Q: The target is a bacterial SGNH/GDSL hydrolase family protein: MSKELPLVYVVGDSISIQYGPYLEKALRGFFRFKRKGGEGEALLNLDQPAGANAGDSRMTLAYLSTLVCRADFECDVLMLNCGLHDIKRSPKNRDIQIPLDEYRSNLEQIVHLCVLNDIRFIWLRTTPVVDAIHNHPKMNFHRHAEDLNAYNDCADSVMERADAAAIDLFRFTRNLGADDELFIDHVHYLEAIREKQGLFLAGSLCGWLNRI

The starting design is a 76-residue minibinder: DLRFKSRKKVIDGYDVSAFQSKVDPELWLVVIMRGKDIVALHTYKRGDKVTFEVVGGADAPPRAKLQKIADEILAN

The predicted pose of the binder on its target:
Amino acid sequence: MSKELPLVYVVGDSISIQYGPYLEKALRGFFRFKRKGGEGEALLNLDQPAGANAGDSRMTLAYLSTLVCRADFECDVLMLNCGLHDIKRSPKNRDIQIPLDEYRSNLEQIVHLCVLNDIRFIWLRTTPVVDAIHNHPKMNFHRHAEDLNAYNDCADSVMERADAAAIDLFRFTRNLGADDELFIDHVHYLEAIREKQGLFLAGSLCGWLNRI
Amino acid sequence: DLRFKSRKKVIDGYDVSAFQSKVDPELWLVVIMRGKDIVALHTYKRGDKVTFEVVGGADAPPRAKLQKIADEILAN
């Protein structure tokens, strides 16, 4: 076993589940790789957080709070995102799942938890949303790019104040092509895009760790 | 120590980094960048054929050029 390899632990939503195999493959021989368990459960419905899908910031904070206390928890670098579940809105009353001030507070608490437990982490900026692609008439929840941008700005501020590192997965993904070249459904990406996201994250992680 | 043994060089206007595996000294991860963008990522093991994965779009250099860049950073 490669006990000398650092361990990267991934916590994220369905986007991370989909790029995850490509990231793991790119890191093979350089890192050990773990993530929240229950990938099979998550794959039954990527829109509903279960198993490996860590969901919104409230769920992510709750998960991390218990994870760091486990005797078998091991992590050299935590790769972390939440946000897409946070910004889900009801089409009927337009309520947002996690209000912005709660998102900010949850991220601040996550960062504090990592600092208190000497967990080195890197934040991943939340990937693009396109209103017209997402919000077809039969969707029972909506997302809006305006909310995504506000929540990414909020996360940027939290990470900057904490002097925490971030990988700009949003800009990278945005630059891979026109909207119809990116998405396979309302929010998930084509297989080729997932592969590129995984490779980008692998290279960015290695580069970042060698600068610190 | 989370850092990898590395090489860094500017080759043909690209910022090139190579990171050596801690457990296989013949295994390297090569990252080729233009500005802030990663245009190619390649895992290389001496004596093996390794497929480059082009991360950038239509503006990425040809694979033959990427291979030459990777060979240069990894030359002993």
């Amino acid at each position: 076993m490669s006990k000398e390899l650092p361990l990267v632990y991934v916590v994220g939503d369905s986007i991370s589940i989909q790029y995850g195999p490509y990231l793991e493959k790119a890191l093979r021989g350089f890192f050990r790789f773990k993530r929240k368990g229950g990938e099979g459960e998550a794959l039954l419905n990527l829109d509903q957080p279960a198993g490996a899908n860590a969901g919104d910031s409230r769920m992510t904070l709750a998960y991390l709070s218990t994870l760091v206390c486990r005797a078998d928890f091991e992590c050299d670098v935590l790769m972390l995102n939440c946000g897409l579940h946070d910004i889900k809105r009801s089409p009927k009353n337009r309520d947002i799942q996690i209000p912005l001030d709660e998102y900010r507070s949850n991220l601040e608490q996550i960062v504090h938890l990592c600092v208190l437990n000497d967990i080195r982490f890197i934040w991943l900026r939340t990937t693009p949303v396109v209103d017209a692609i997402h919000n077809h008439p039969k969707m029972n929840f909506h997302r809006h790019a305006e909310d995504l941008n506000a929540y990414n700005d909020c996360a940027d501020s939290v990470m900057e104040r904490a002097d925490a590192a971030a990988i700009d997965l949003f800009r990278f993904t945005r630059n891979l092509g026109a909207d119809d070249e990116l998405f396979i459904d309302h929010v998930h990406y084509l297989e080729a895009i997932r592969e590129k996201q995984g490779l980008f994250l692998a290279g960015s992680l290695c580069g970042w760790l060698n600068r610190i | 120590d989370l850092r990898f043994k590395s090489r860094k060089k500017v080759i043909d206007g690209y910022d090139v980094s190579a990171f050596q595996s801690k457990v296989d000294p013949e295994l390297w991860l090569v990252v080729i960048m233009r500005g802030k963008d990663i245009v190619a990522l390649h895992t290389y093991k001496r004596g093996d054929k390794v497929t480059f994965e082009v991360v950038g779009g239509a503006d990425a250099p040809p694979r033959a050029k990427l291979q030459k860049i990777a060979d240069e950073i990894l030359a002993n």

How does it sit on the target?

A: Every structure and binding effect here is a computer prediction, with nothing measured. The binder's Phe4, Ser21, Leu27 and Leu29 gather around Phe30 in a target loop, and Ser21 hydrogen-bonds to the backbone of target Gly29. From the binder's strands, Phe19, Ile38, Leu41 and Val55 lie against the target's helical stretch from Leu199 to Asn210. Each round edits the parent sequence, meaning the best binder so far, and is judged against it.

Q: Would phenylalanine 4 to glutamine, leucine 29 to phenylalanine and glutamate 53 to alanine make a stronger or a weaker candidate?

A: Weaker, the prediction suggests. Gln4 gives up the packing on target Phe30 and Phe31 and a backbone hydrogen bond to Asn210. The binder sits differently, with Phe29 reaching target Leu199, Ala202 and Gly203, and Ala53 meeting target Phe172 and Phe200.

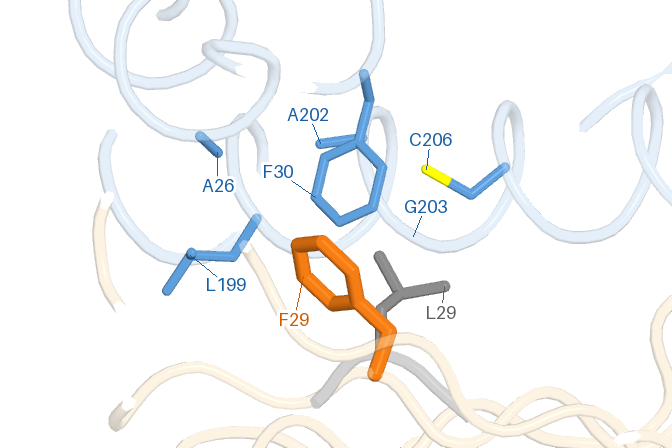
Leucine 29 to phenylalanine near target Phe30 and Leu199, with the old binder laid onto the new pose, the old side chain gray, the new orange and target residues blue. Each close-up shows one of several predicted models, with close polar atoms joined by dashes; a bond that most other predictions lack is treated as absent in the text.

Q: Is serine 21 to asparagine worth pursuing?

A: No, it is predicted to bind worse. This loop residue's hydrogen bond moves from the backbone of target Gly29 to that of Arg28, and binder Val23 and Leu27 both lose contacts. The longer side chain may fit this spot less well.

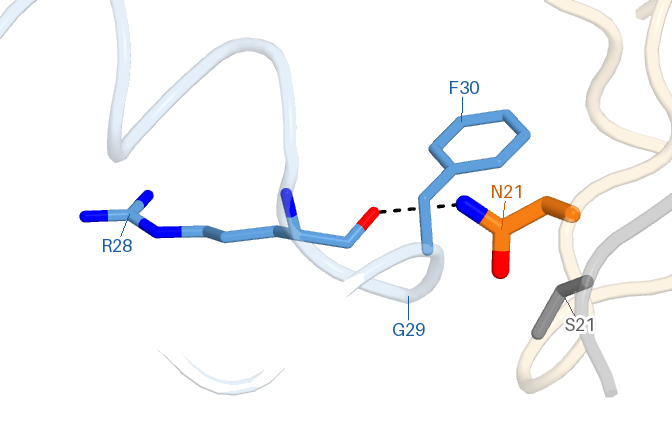
Serine 21 to asparagine beside target Arg28, Gly29 and Phe30.

Q: What do valine 23 to tyrosine, leucine 29 to lysine and valine 55 to serine do to binding?

A: They weaken predicted binding. Tyr23 stays on target Leu5, but Ser55 loses target Phe172. Lys29 trades packing on target Cys206 for a hydrogen bond to the Ala26 backbone, which may not repay placing a charge in nonpolar surroundings.

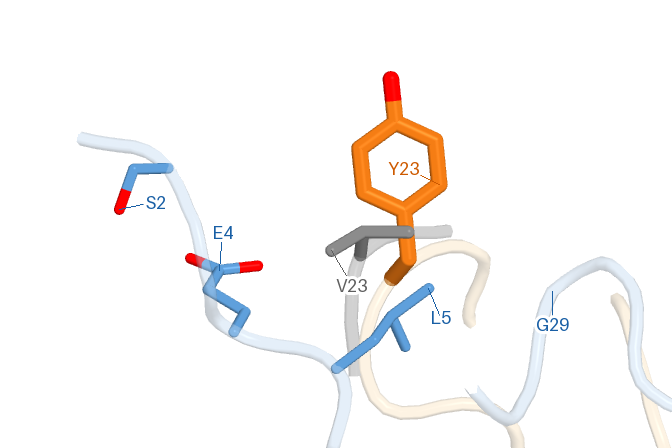
Valine 23 to tyrosine near target Glu4, Leu5 and Gly29.

Q: Would arginine 3 to leucine, serine 21 to isoleucine and leucine 41 to valine be stronger or weaker?

A: Much weaker, as modelled. The binder cannot be placed reliably, so its new contacts are unknown. Isoleucine lacks the hydroxyl that Ser21 offers target Gly29, though any of these edits could be responsible.

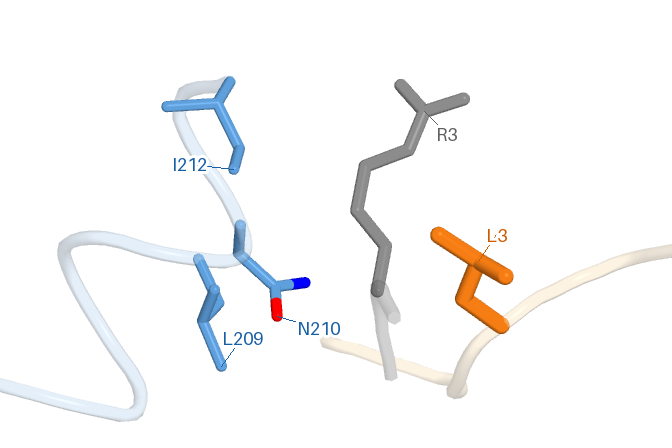
Arginine 3 to leucine, laid onto the earlier pose, near target Leu209, Asn210 and Ile212.

Q: Is the round with phenylalanine 4 to valine, serine 21 to lysine and valine 23 to methionine worth pursuing?

A: No, computed binding is far worse. The smaller Val4 keeps target Phe30 but loses Phe31. Lys21 bonds to the target backbone at Ala26 and Arg28 instead of Gly29, and Met23 adds packing on that glycine. New contacts need not mean a better fit.

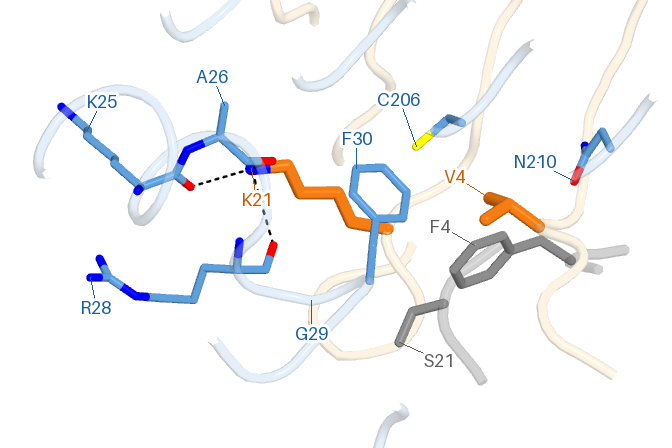
Phenylalanine 4 to valine and serine 21 to lysine, with target Ala26, Arg28, Phe30 and Asn210.

Q: What do arginine 3 to methionine, phenylalanine 4 to tyrosine and glutamate 53 to phenylalanine do?

A: They sharply weaken predicted binding. Met3 leaves target Asn210, and Tyr4 hydrogen-bonds to the backbone of target Phe30 in place of the bond to Asn210, possibly loosening this binder loop. Phe53 removes a like-charge pairing with target Glu195, but that does not rescue the combination.

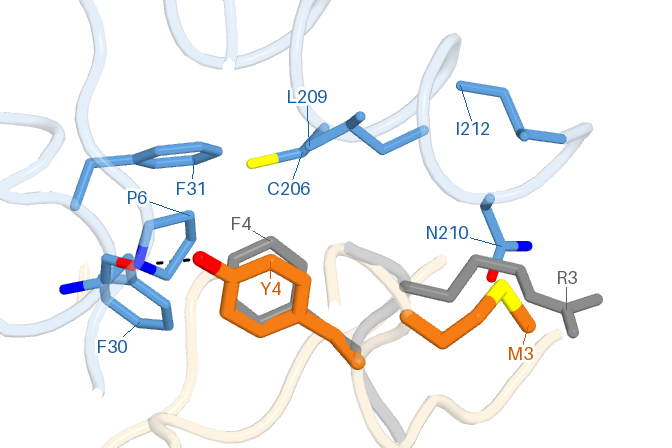
Phenylalanine 4 to tyrosine and arginine 3 to methionine near target Phe30, Phe31 and Asn210.

Q: Would arginine 3 to threonine, lysine 22 to alanine and leucine 29 to phenylalanine be stronger or weaker?

A: Far weaker, by prediction. Thr3 loses target Asn210, and Ala22 loses target Pro6. The bulkier Phe29 exchanges target Cys206 for Ala202 and Gly203, the binder shifts, and Phe4 loses its backbone bond to target Asn210.

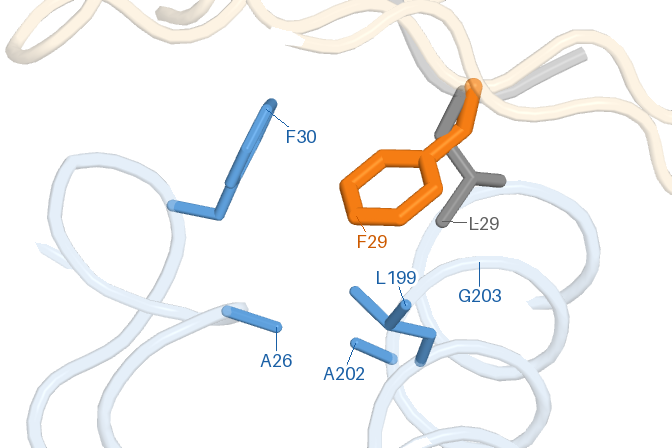
Leucine 29 to phenylalanine near target Phe30, Ala202 and Gly203, with the old binder laid onto the new pose.

Q: Are phenylalanine 4 to aspartate, phenylalanine 19 to lysine and serine 21 to glycine worth pursuing?

A: No, expected binding is much worse, and no dependable arrangement emerges. Charges replace the rings that cover target Phe30, Phe31, Cys206 and Gly207, probably a poor match for that nonpolar surface. The binder also loses its Ser21 hydroxyl.

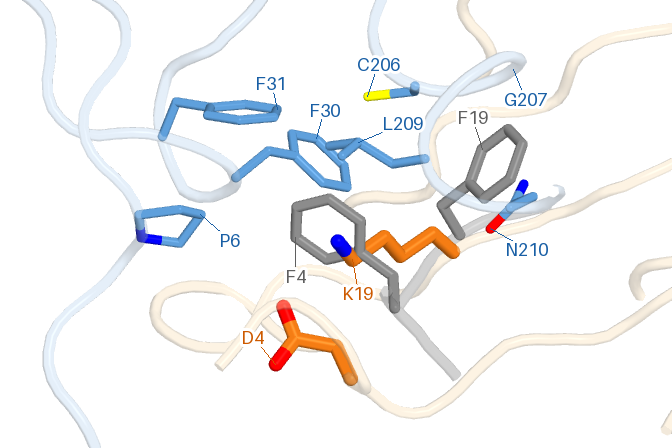
Phenylalanine 19 to lysine and phenylalanine 4 to aspartate, with target Phe30, Phe31, Cys206 and Gly207.

Q: What does lysine 22 to leucine do?

A: It weakens modelled binding. Lys22 rests against target Pro6, whereas leucine only grazes that loop, and binder Arg3 loses target Asn210. A long, flexible side chain may suit this position better than a branched one.

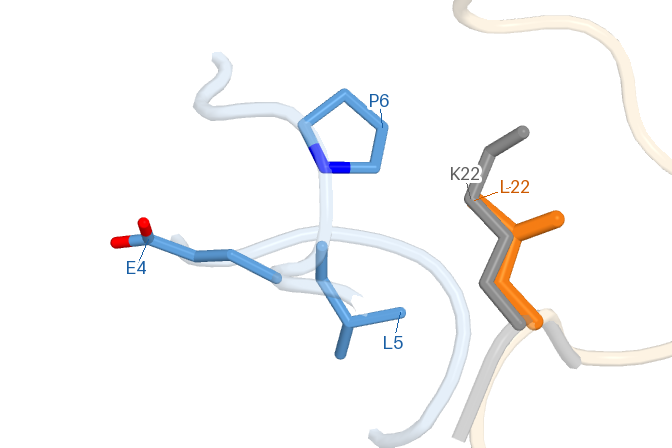
Lysine 22 to leucine beside target Glu4, Leu5 and Pro6.

Q: Would serine 21 to tyrosine, valine 23 to glutamine and leucine 29 to serine be stronger or weaker?

A: Much weaker in the prediction, with a placement too uncertain to read contacts from. Tyrosine may crowd target Gly29, while the other edits put polar groups where the parent sequence has nonpolar packing on target Leu5, Phe30 and Cys206.

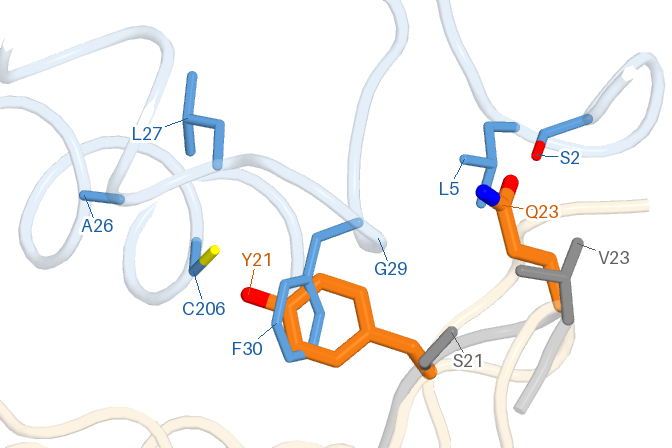
Valine 23 to glutamine and serine 21 to tyrosine, laid onto the earlier pose, near target Leu5, Gly29 and Phe30.

Q: Are phenylalanine 4 to methionine, isoleucine 38 to valine and proline 61 to valine worth pursuing?

A: Yes, predicted binding improves, and this variant replaces the starting design as the parent sequence. Met4 keeps target Phe30, Phe31 and the backbone bond to Asn210, and adds Cys206. Val38 still meets target Phe200 and Gly203, while Val61 makes no lasting contact. Flexible, nonpolar methionine may fit its site well, but no edit can take sole credit.

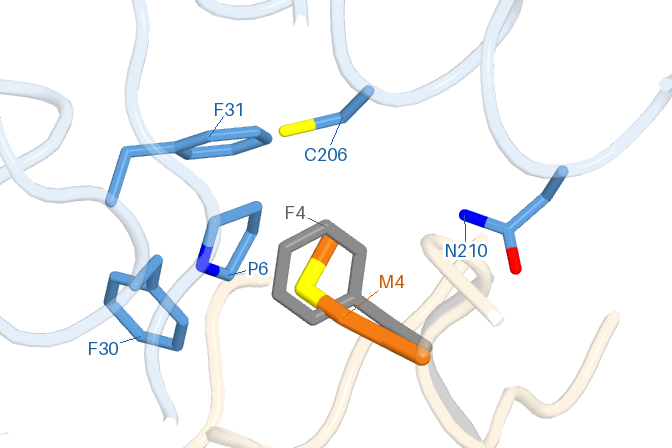
Phenylalanine 4 to methionine among target Phe30, Phe31, Cys206 and Asn210.

Q: What do glutamine 20 to methionine, leucine 41 to methionine and aspartate 59 to leucine do?

A: They greatly weaken computed binding. Met20 only brushes target Phe30, as glutamine does, Leu59 stays off the interface, and Met41 adds target Ala202 to Leu199. These contacts do not explain the drop, although elsewhere Met4 loses target Phe30.

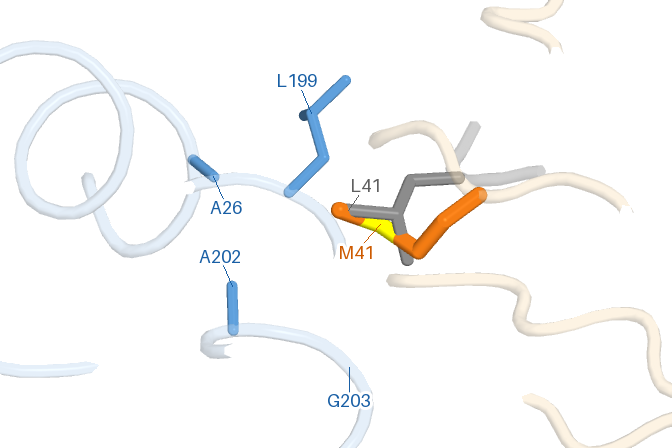
Leucine 41 to methionine near target Leu199, Ala202 and Gly203.

Q: Would threonine 43 to valine make a stronger or a weaker candidate?

A: Far stronger, the prediction says, and the edit joins the parent sequence. Thr43, on the fourth strand, hardly reaches target Phe30, and Val43 has no stable target contact, so the effect looks indirect. The binder shifts: Phe19 gains target Gly207, Lys22 target Pro6 and Met33 target Phe172, while Phe19 leaves target Asn210 and Val38 leaves target Phe200 and Gly203. Swapping a hydroxyl for a methyl may change how the sheet settles.

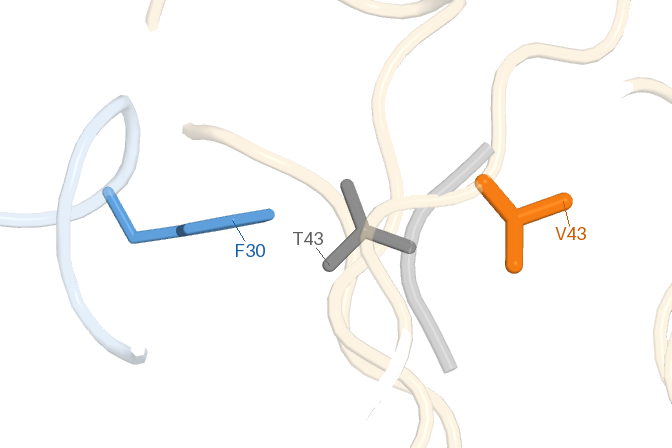
Threonine 43 to valine with target Phe30.

Q: Is the round with serine 21 to phenylalanine, valine 23 to aspartate and histidine 42 to leucine worth pursuing?

A: No, it is expected to bind far worse. Phe21 and Leu42 still touch target Phe30, but lose the hydrogen bonds to the target backbone at Gly29 and Ala26, respectively. Asp23 gives up nearly all of valine's packing on target Lys3, Glu4 and Leu5.

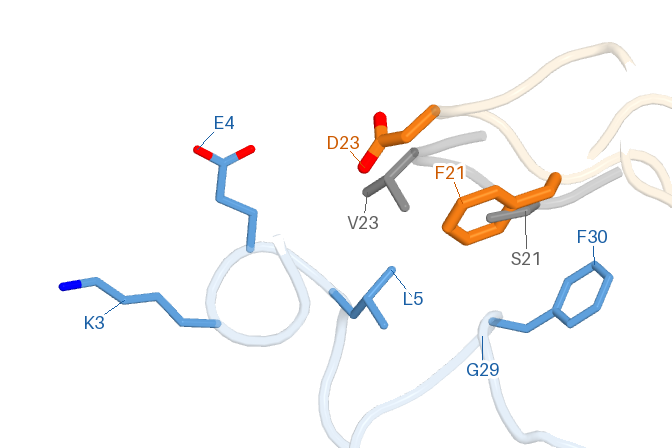
Serine 21 to phenylalanine and valine 23 to aspartate near target Leu5, Gly29 and Phe30.

Q: What does histidine 42 to valine do?

A: It weakens predicted binding. His42 bonds to the backbone of target Ala26 and lies against Arg28 and Phe30, while the short, nonpolar valine does neither. The binder shifts, and Met33 leaves target Phe172 and Phe200, so histidine probably helps hold the parent sequence's pose.

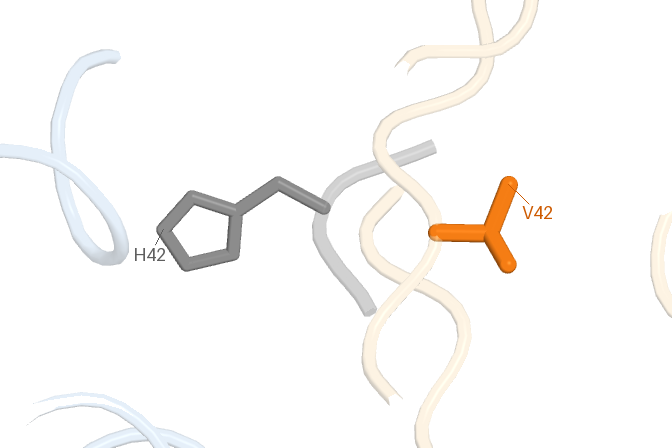
Histidine 42 to valine, with the old binder laid onto the new pose and no target residue close enough to draw.

Q: Would lysine 36 to glutamine, valine 39 to alanine and alanine 40 to lysine be stronger or weaker?

A: Weaker, as computed. Gln36 loses the packing on target Leu176 and the backbone bond to Lys196. Ala39 loses a faint touch on target Leu199, which Lys40 still contacts. Met33 also leaves target Phe172 and Phe200, suggesting that this side of the interface loosens.

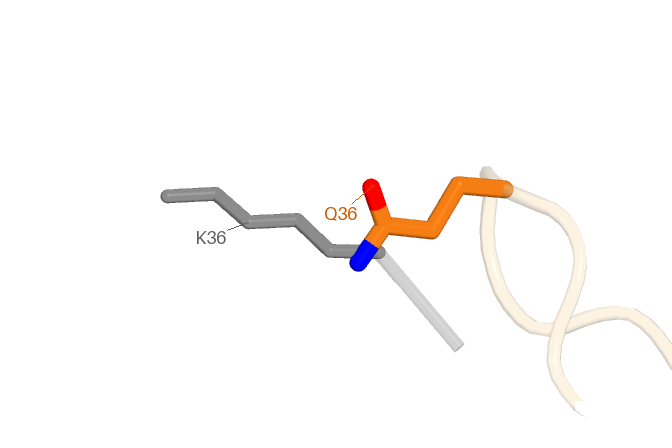
Lysine 36 to glutamine, with the old binder laid onto the new pose and no target residue within drawing range.

Q: Are leucine 2 to tryptophan, serine 21 to isoleucine and leucine 29 to valine worth pursuing?

A: No, modelled binding is far worse, with no trustworthy placement. Leu2 nestles among target Pro6, Asp76, Arg120 and Leu209, where tryptophan may be too large. The other edits remove a hydroxyl and shorten a side chain beside target Phe30, so the cause remains open.

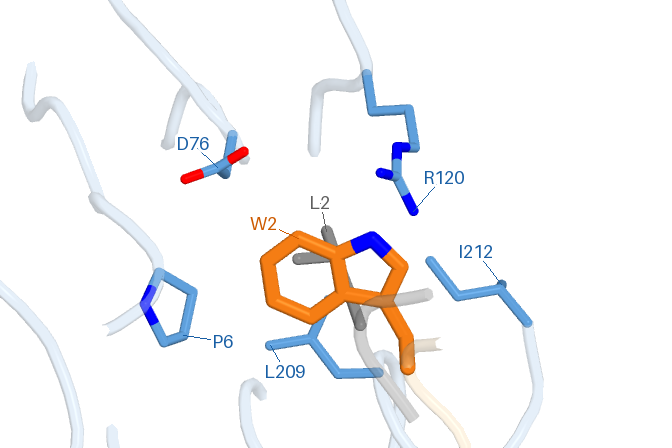
Leucine 2 to tryptophan among target Pro6, Asp76, Arg120 and Leu209.

Q: Which design comes out best overall?

A: The one carrying phenylalanine 4 to methionine, isoleucine 38 to valine, proline 61 to valine and threonine 43 to valine. It is predicted to bind far better than the start, with a confidently modelled interface.

Its sequence is: DLRMKSRKKVIDGYDVSAFQSKVDPELWLVVIMRGKDVVALHVYKRGDKVTFEVVGGADAVPRAKLQKIADEILAN

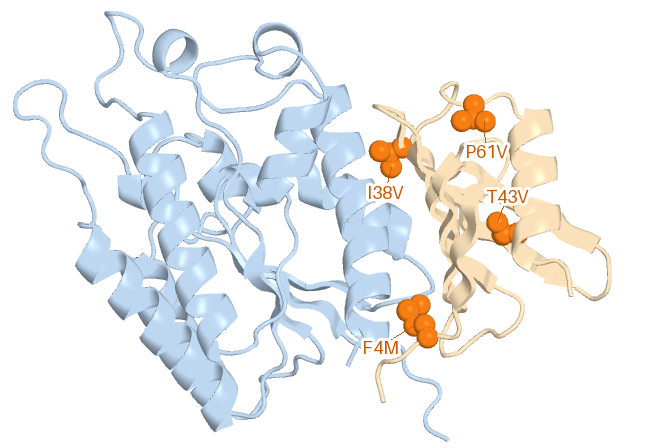
The whole final complex, with the target pale blue, the binder pale orange and side chains that differ from the start as orange spheres.

Q: What does this target want from a binder?

A: The predictions favor nonpolar cover around target Phe30, Phe31 and Cys206, supplied by binder Met4, Phe19, Leu27 and Leu29. Binder Leu2, Lys22 and Val23 meet the target's N-terminal loop, while Met33, Val38 and Ala40 cover the helical patch at target Phe172, Leu199 and Phe200.

They also favor side chains that hydrogen-bond to the target backbone: a small serine at binder position 21 and a histidine at 42. Single edits support both choices, as they support lysine over leucine at 22. Valine at 43 gives the largest predicted gain, apparently by changing how the binder sits.

The predictions disfavor every tested replacement of binder Ser21 or Leu29, along with charged or polar replacements at 4, 19 and 23, although among these only Ser21 is tested alone. They give little reason to chase a new contact at the cost of the existing packing and backbone bonds.